# Reshaping a minibinder against an LprI family protein

The target was a lysozyme inhibitor LprI family protein from Gammaproteobacteria.

Target sequence: MKNLAFVFLMFTLSSVCCAEPYLYEDGAYKFKAENIDECYGLGTSSPILGVCQKYFRNLAKNKLDTSYNNLLSKLTRDKSELIAAQLKWEEFSNLQCQFEAKASEANSKPSKVYFEINNICMDNLRVVRAGYLDSIDTGCAGCVQ

Starting binder: NEEELAARRKDDVAMLEGAQKAIAANPGDPIKTRQKRTLAQALKYLIALINDGEYDKVSNKPQ

Modelled complex:
């Protein structure tokens, strides 16, 4: 009885992981988007846009942390090299997104437009970095160790 | 203070209005570059906040 229920849950979880992404926060908002770019096609409601944007921003942050920590945990020799690479990536991504947002300063100070451009830039860079880290194999011939 | 916040809001509205005018003046092509797409996304969210009366409540810091 308990083993059948556990097996059924595993199949359900697999279906949810591969199925349509579906944002649902606080029970108040329900919408369908597969990535942050699709948030901006949901309409003109600031609560819906904000909830969708926050969902994918947090998802990107969490996926990057998971990808980094998962790779780090698999390394037996090259941990310090990965740590150093990730610190430099953080420096790079901050400078890159500040560079892209600079045109939206007001009176030589950051504006809300500046921060929103910077945030969207960072969202995209996090997704790319997580995918890159996920693609790194360990422990094989010619792999990191 | 409130005077500094009001000045920032006025500067932001002026920038948003300028960007809206630029988009309206060139309505033919979709936004194709990543930088123009990101600006359009930022404007859509910030304009929605203004229209819903939530603009001053949004944090001015990195997310």
């Amino acid at each position: 009885m308990k083993n059948l229920a556990f097996v059924f849950l595993m199949f359900t979880l697999s279906s949810v992981c591969c199925a349509e992404p579906y944002l649902y926060e606080d029970g108040a908002y329900k919408f369908k988007a597969e990535n942050i770019d699709e948030c901006y096609g949901l309409g003109t409601s600031s609560p819906i846009l904000g909830v969708c944007q926050k969902y994918f921003r947090n998802l990107a942050k969490n996926k990057l942390d998971t990808s980094y920590n998962n790779l780090l945990s698999k390394l037996t020799r090259d941990k310090s090299e990965l740590i150093a690479a990730q610190l430099k990536w953080e420096e790079f991504s901050n400078l890159q997104c500040q560079f892209e947002a600079k045109a939206s300063e007001a009176n030589s100070k950051p504006s809300k437009v500046y921060f929103e451009i910077n945030n969207i830039c960072m969202d995209n860079l996090r997704v790319v970095r997580a995918g890159y880290l996920d693609s790194i194999d360990t422990g094989c011939a010619g792999c990191v160790q | 203070n409130e005077e500094e916040l009001a000045a920032r809001r006025k500067d932001d509205v002026a920038m948003l209005e300028g960007a809206q005018k630029a988009i309206a003046a060139n309505p033919g092509d979709p936004i194709k570059t990543r930088q123009k797409r990101t600006l359009a996304q930022a404007l859509k969210y910030l304009i929605a906040l203004i229209n819903d009366g939530e603009y001053d409540k949004v944090s001015n810091k990195p997310q």

Every structure and every rise, fall or tie in affinity described here was computed, not measured.

## Step 1

The binder received valine in place of Arg34, leucine in place of Gln41, arginine in place of Glu54 and leucine in place of Tyr55. Predicted affinity decreased sharply against the template, the best design so far, and no reliable pose emerged. On the binder's second helix, Arg34 had formed a salt bridge with target Glu100, and Gln41 a hydrogen bond with target Asp37. Hydrocarbon side chains can make neither.

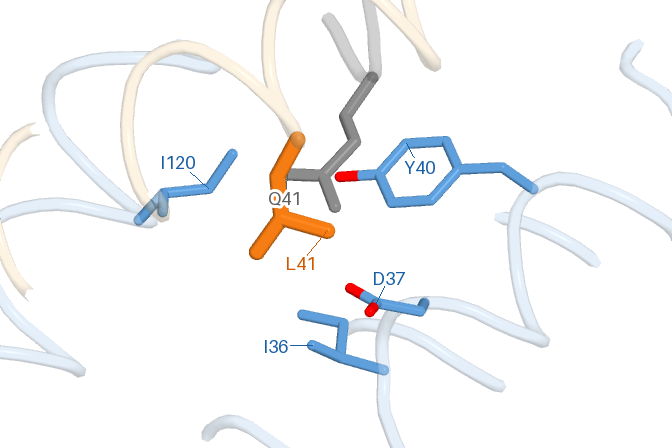
Leucine in place of Gln41 near target Asp37 and Tyr40, with the old side chain gray, the new one orange and target residues blue. These views use one predicted model apiece and draw its polar contacts as dashes; the text goes by what most predictions agree on, which may be fewer bonds.

## Step 2

Arginine in place of Gln35, isoleucine in place of both Leu49 and Lys61, and leucine in place of Val58 greatly decreased predicted affinity. Binder Leu49 had rested on target Ser46, and Val58 had bonded to target Lys112 through its backbone. With the new pose uncertain, the cause stayed unclear.

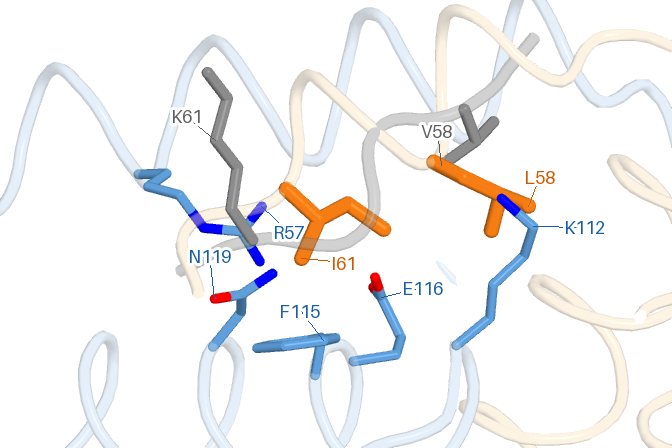
Isoleucine 61 and leucine 58, overlaid near target Lys112, Phe115 and Asn119.

## Step 3

Next came tyrosine in place of Leu46, serine in place of Ala48, aspartate in place of Glu54 and arginine in place of Lys61. Predicted affinity decreased steeply, leaving no dependable pose. Binder Leu46 had packed against target Lys112 and Val113, where a ring may have fitted poorly.

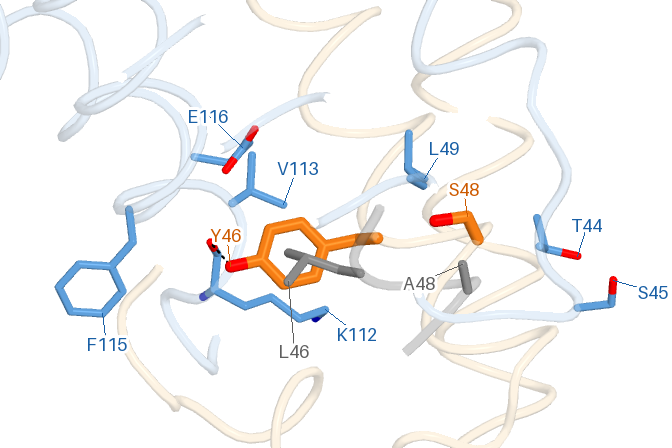
Tyrosine 46 and serine 48 near target Thr44, Lys112 and Val113.

## Step 4

With isoleucine in place of Leu39 and phenylalanine in place of Tyr55, predicted affinity decreased heavily and the binder could not be reliably placed. Leu39 had only grazed target Val113 and Ile117, while Tyr55, in the binder's tail loop, had lain against target Lys112. Either the altered branching or the missing hydroxyl could have mattered.

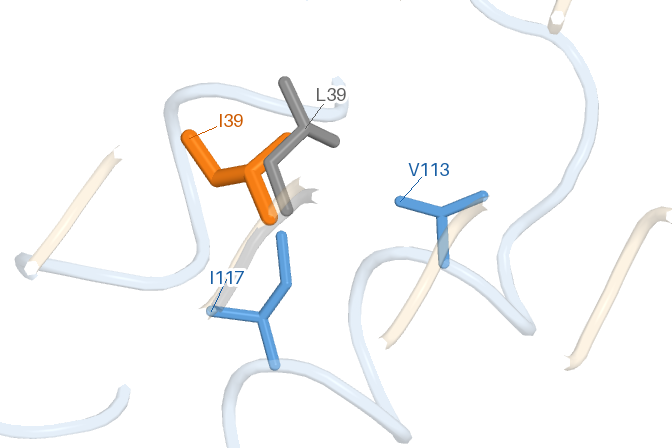
Isoleucine 39 beside target Val113 and Ile117.

## Step 5

Proline in place of Met15, glutamate in place of Ala42 and asparagine in place of Asp56 brought a large decrease in predicted affinity, with no trustworthy pose. Proline may have disrupted the binder's first helix. Ala42 had sat against target Glu116, which would probably repel another acid.

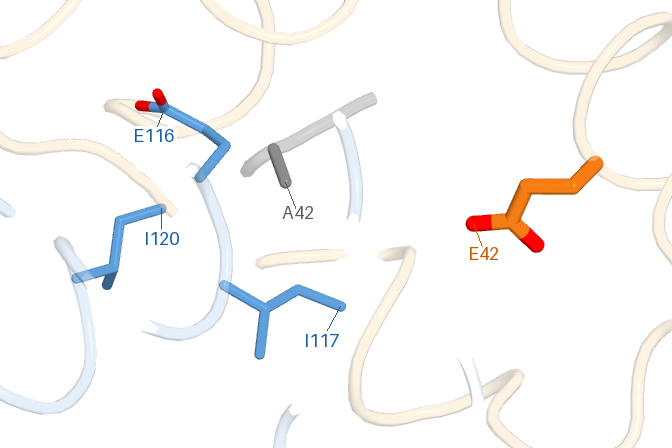
Glutamate 42, overlaid near target Glu116, Ile117 and Ile120.

## Step 6

This step put valine in place of Ala42 and threonine in place of Ala48. Predicted affinity decreased markedly, and the pose was unresolved. The alanines had touched target Glu116 and Ser46, respectively. Both replacements are bulkier and branch near the backbone, which could crowd the interface or weaken the helix.

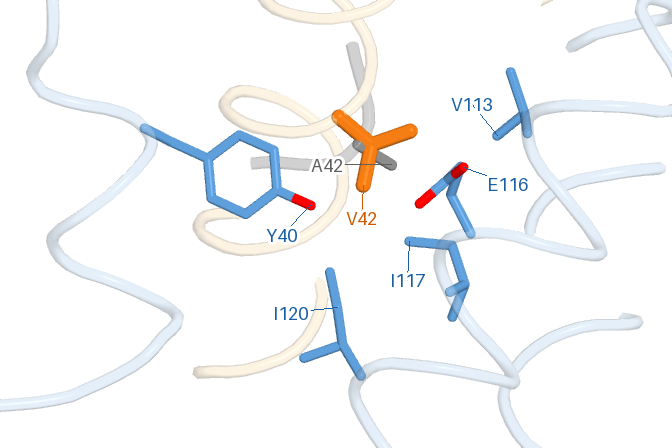
Valine 42 near target Glu116 and Ile117.

## Step 7

Arginine in place of Tyr45 and glutamate in place of Pro62 increased predicted affinity, making this the template. Arg45 kept the tyrosine's packing on target Leu49 and Glu116, though not on Gly50 and Gln53, while Glu62 touched target Phe115 as proline had. A positive charge near Glu116 plausibly helped, but neither substitution was tested alone.

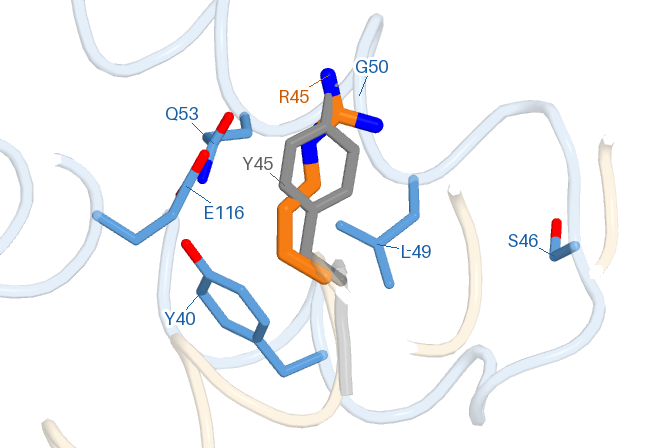
Arginine 45 near target Leu49, Gln53 and Glu116.

## Step 8

Histidine in place of Arg37 and isoleucine in place of Tyr55 decreased predicted affinity substantially. Neither newcomer held a steady contact. Position 55 lost its packing and backbone hydrogen bond with target Lys112, and binder Lys44, Asn60 and Gln63 lost hydrogen bonds too. The tyrosine may have helped position the tail.

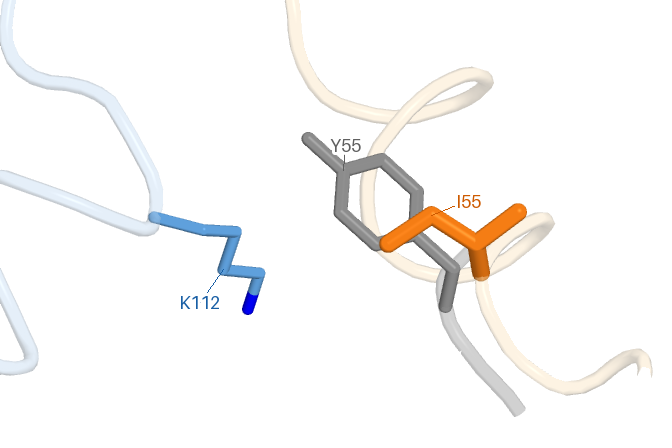
Isoleucine 55 and target Lys112.

## Step 9

The substitutions were glycine in place of Lys44, glutamate in place of Lys61, lysine in place of Glu62 and serine in place of Gln63. Predicted affinity decreased greatly. Binder Glu61 gained a salt bridge with the target's Lys61, and binder Lys62 a backbone bond to target Arg126. However, Gly44 gave up the lysine's packing and hydrogen bond with target Tyr40, and Ser63 let go of target Asn119, losses that perhaps outweighed the gains.

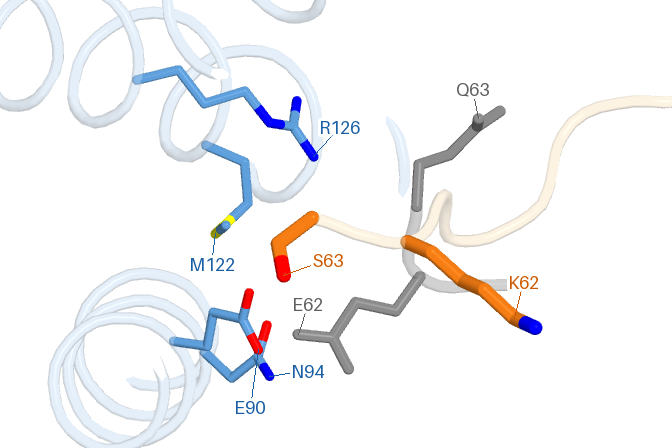
Serine 63 and lysine 62 near target Met122 and Arg126, with the old binder overlaid.

## Step 10

Asparagine in place of Gln35, arginine in place of both Leu39 and Leu46, and lysine in place of Tyr55 sharply decreased predicted affinity. No credible pose remained. The added positive charges replaced residues facing target Val113, Ile117 and Lys112, so buried charge and repulsion were possible causes.

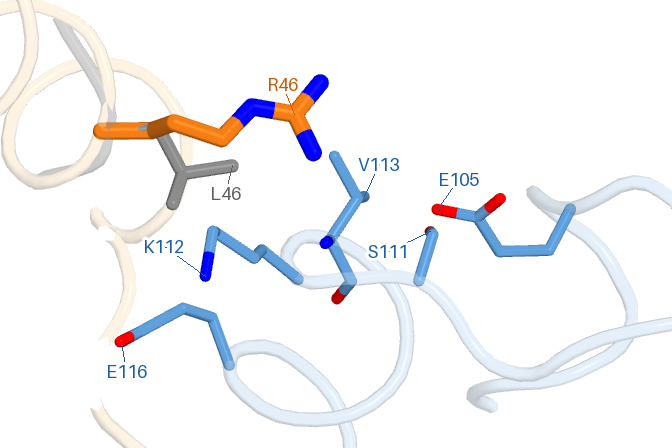
Arginine 46, overlaid near target Lys112, Val113 and Glu116.

## Step 11

With glutamate in place of Ile31 and aspartate in place of both Glu54 and Asn60, predicted affinity increased, and all three were carried forward. Asp54 gained a hydrogen bond to target Ser46, while position 31 stayed out of steady contact. Asp60 lost the asparagine's hydrogen bond but still packed on target Lys112 and Phe115, and its negative charge may have suited the lysine.

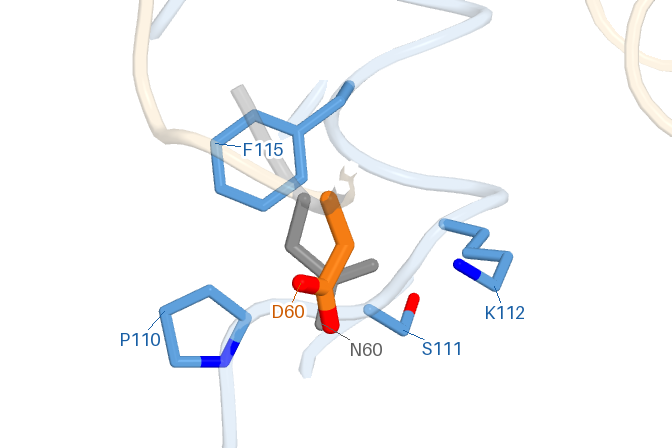
Aspartate 60 near target Lys112 and Phe115.

## Step 12

The binder took alanine in place of Asp12, methionine in place of Ala42, leucine in place of Ala48 and lysine in place of Glu62. A large decrease in predicted affinity followed, without a reliable pose. The two original alanines had nestled against target Glu116, Thr44 and Ser46, again suggesting little spare room.

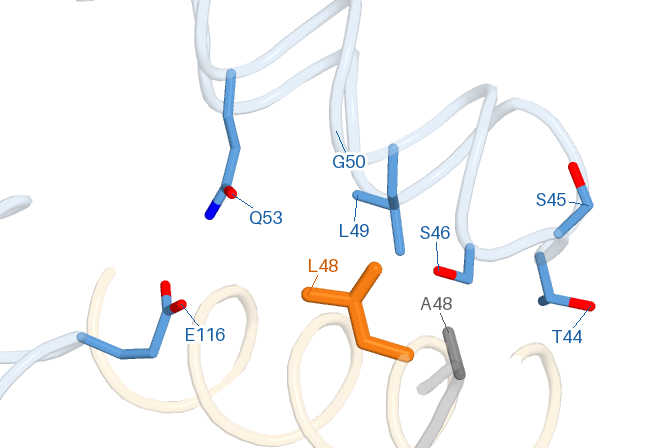
Leucine 48, overlaid near target Thr44 and Ser46.

## Step 13

Arginine in place of Met15, leucine in place of Pro30 and aspartate in place of Asn51 decreased predicted affinity. None of the old residues had held a steady contact, and Arg15 added a hydrogen bond to the backbone of target Ser104. The contacts did not explain the decrease.

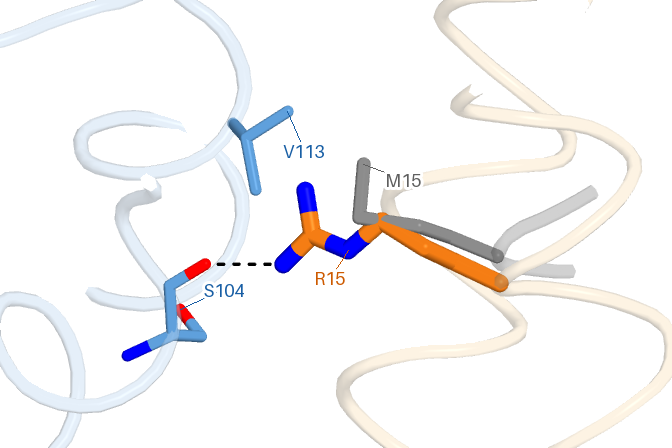
Arginine 15 near target Ser104 and Val113.

## Step 14

Tyrosine in place of Asp12 and lysine in place of Pro27 left predicted affinity essentially unchanged, so the template stayed. On the first helix, Tyr12 packed against target Val113, which aspartate had only brushed. Lys27 made no lasting contact.

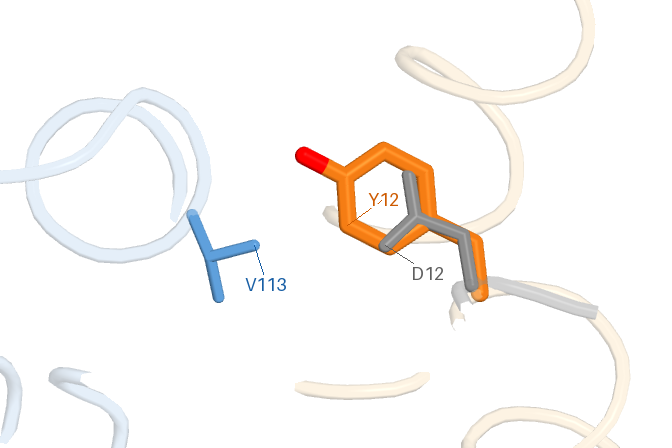
Tyrosine 12 beside target Val113.

## Step 15

Tyrosine in place of Asp12 and lysine in place of Pro27 returned, joined by glutamine in place of Lys21 and asparagine in place of Asp54. Predicted affinity increased, giving a new template. Tyr12 again met target Val113, and binder Gln41 gained packing on target Ile120. Comparison with step 14 pointed to Gln21, Asn54 or the combination, although neither held a steady contact. The hydrogen bond from position 54 to target Ser46 vanished and so appeared dispensable.

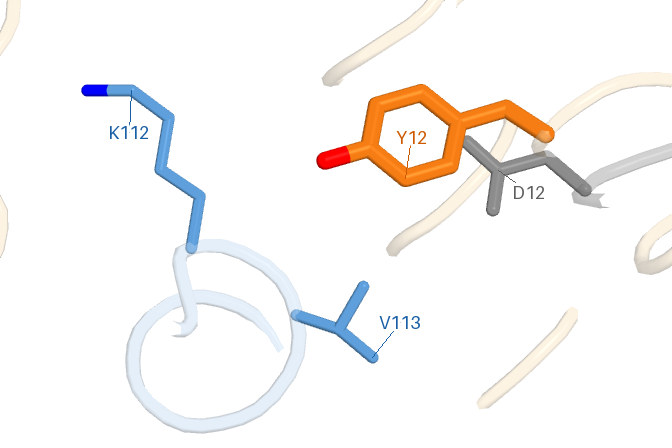
Tyrosine 12 near target Lys112 and Val113.

## Step 16

Serine in place of Gln41, alanine in place of Leu43, tyrosine in place of Lys44 and phenylalanine in place of Leu46 decreased predicted affinity greatly, and the binder shifted. Phe46 kept the leucine's partners, but Ser41 lost target Asp37 and Ile120, and Tyr44 lost target Tyr40. A new salt bridge from binder Arg45 to target Glu116 apparently could not compensate.

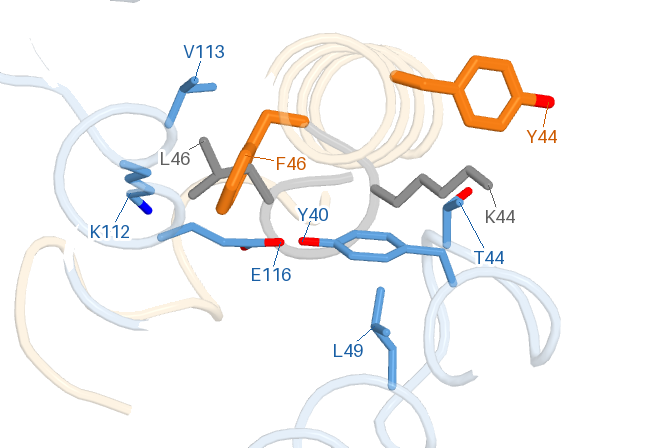
Phenylalanine 46 and tyrosine 44 near target Tyr40, Thr44 and Val113.

## Step 17

With alanine in place of Leu43, asparagine in place of Arg45 and histidine in place of Asp60, predicted affinity decreased steeply. In a shifted pose, Asn45 and His60 both hydrogen-bonded to target Glu116. Gone were Arg45's contacts with target Leu49 and Gln53, Asp60's salt bridge with target Lys112, and the hold of binder Gln41 and Lys44 on target Tyr40, which together may have been worth more.

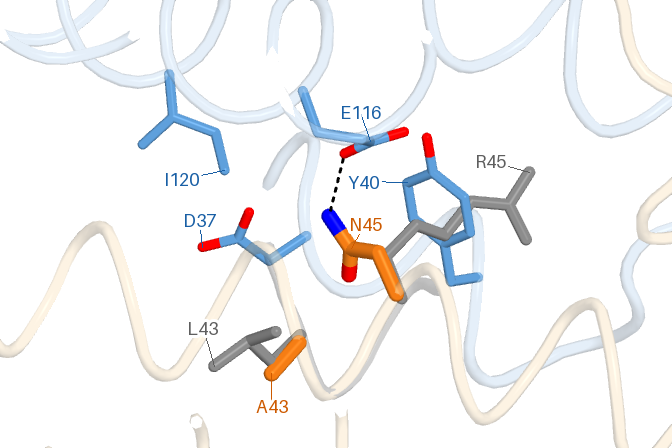
Asparagine 45 and alanine 43 near target Tyr40 and Glu116, with the old binder overlaid.

## Step 18

Phenylalanine in place of Gln35, asparagine in place of Gln41, glutamine in place of Arg45 and isoleucine in place of Lys61 caused a large decrease in predicted affinity. The pose was undetermined. Shorter side chains at 41 and 45 may have fallen short of target Asp37 and Gln53, their former hydrogen-bond partners.

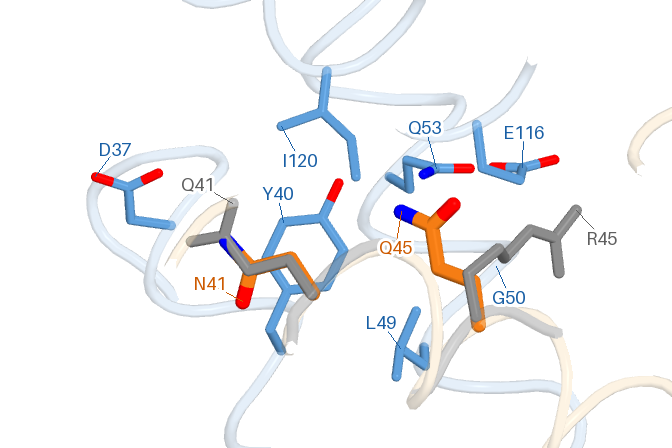
Glutamine 45 and asparagine 41, overlaid near target Asp37, Gln53 and Glu116.

## What the predictions favor

The best design came from step 15 and combined the substitutions of steps 7, 11 and 15. Its predicted affinity was far above that of the start, and its modelled interface was confident.

Final binder: NEEELAARRKDYVAMLEGAQQAIAANKGDPEKTRQKRTLAQALKRLIALINDGNYDKVSDKEQ

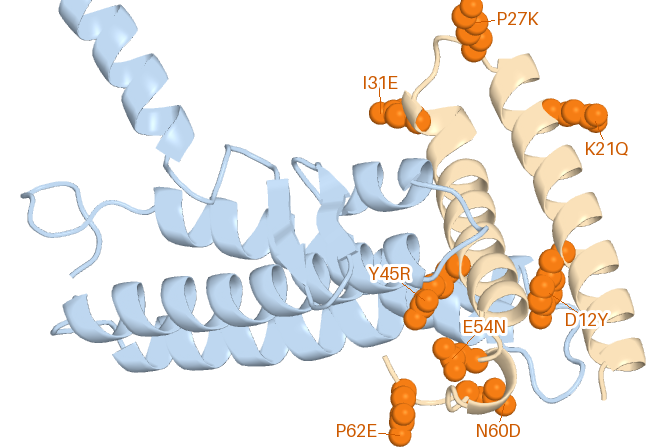
The final complex, with the target pale blue, the binder pale orange and side chains that differ from the start as orange spheres.

The binder's second helix carried most of the interface. Along it, the predictions favored long polar side chains: Arg34 for target Glu100, Gln41 for target Asp37 and Tyr40, Lys44 for target Tyr40, and Arg45 for target Gln53 and Glu116. Between these, they favored modest packing residues: Thr38 on target Ile117 and Ile120, Leu46 on target Lys112 and Val113, and small alanines at 42 and 48. In the tail, they favored Tyr55 and an acidic Asp60 around target Lys112.

Substitutions to avoid, by these estimates, were enlarging either alanine, shortening residues 41 or 45, and replacing Lys44, Leu46 or Tyr55. All were tried alongside other substitutions, so each individual preference remained an inference.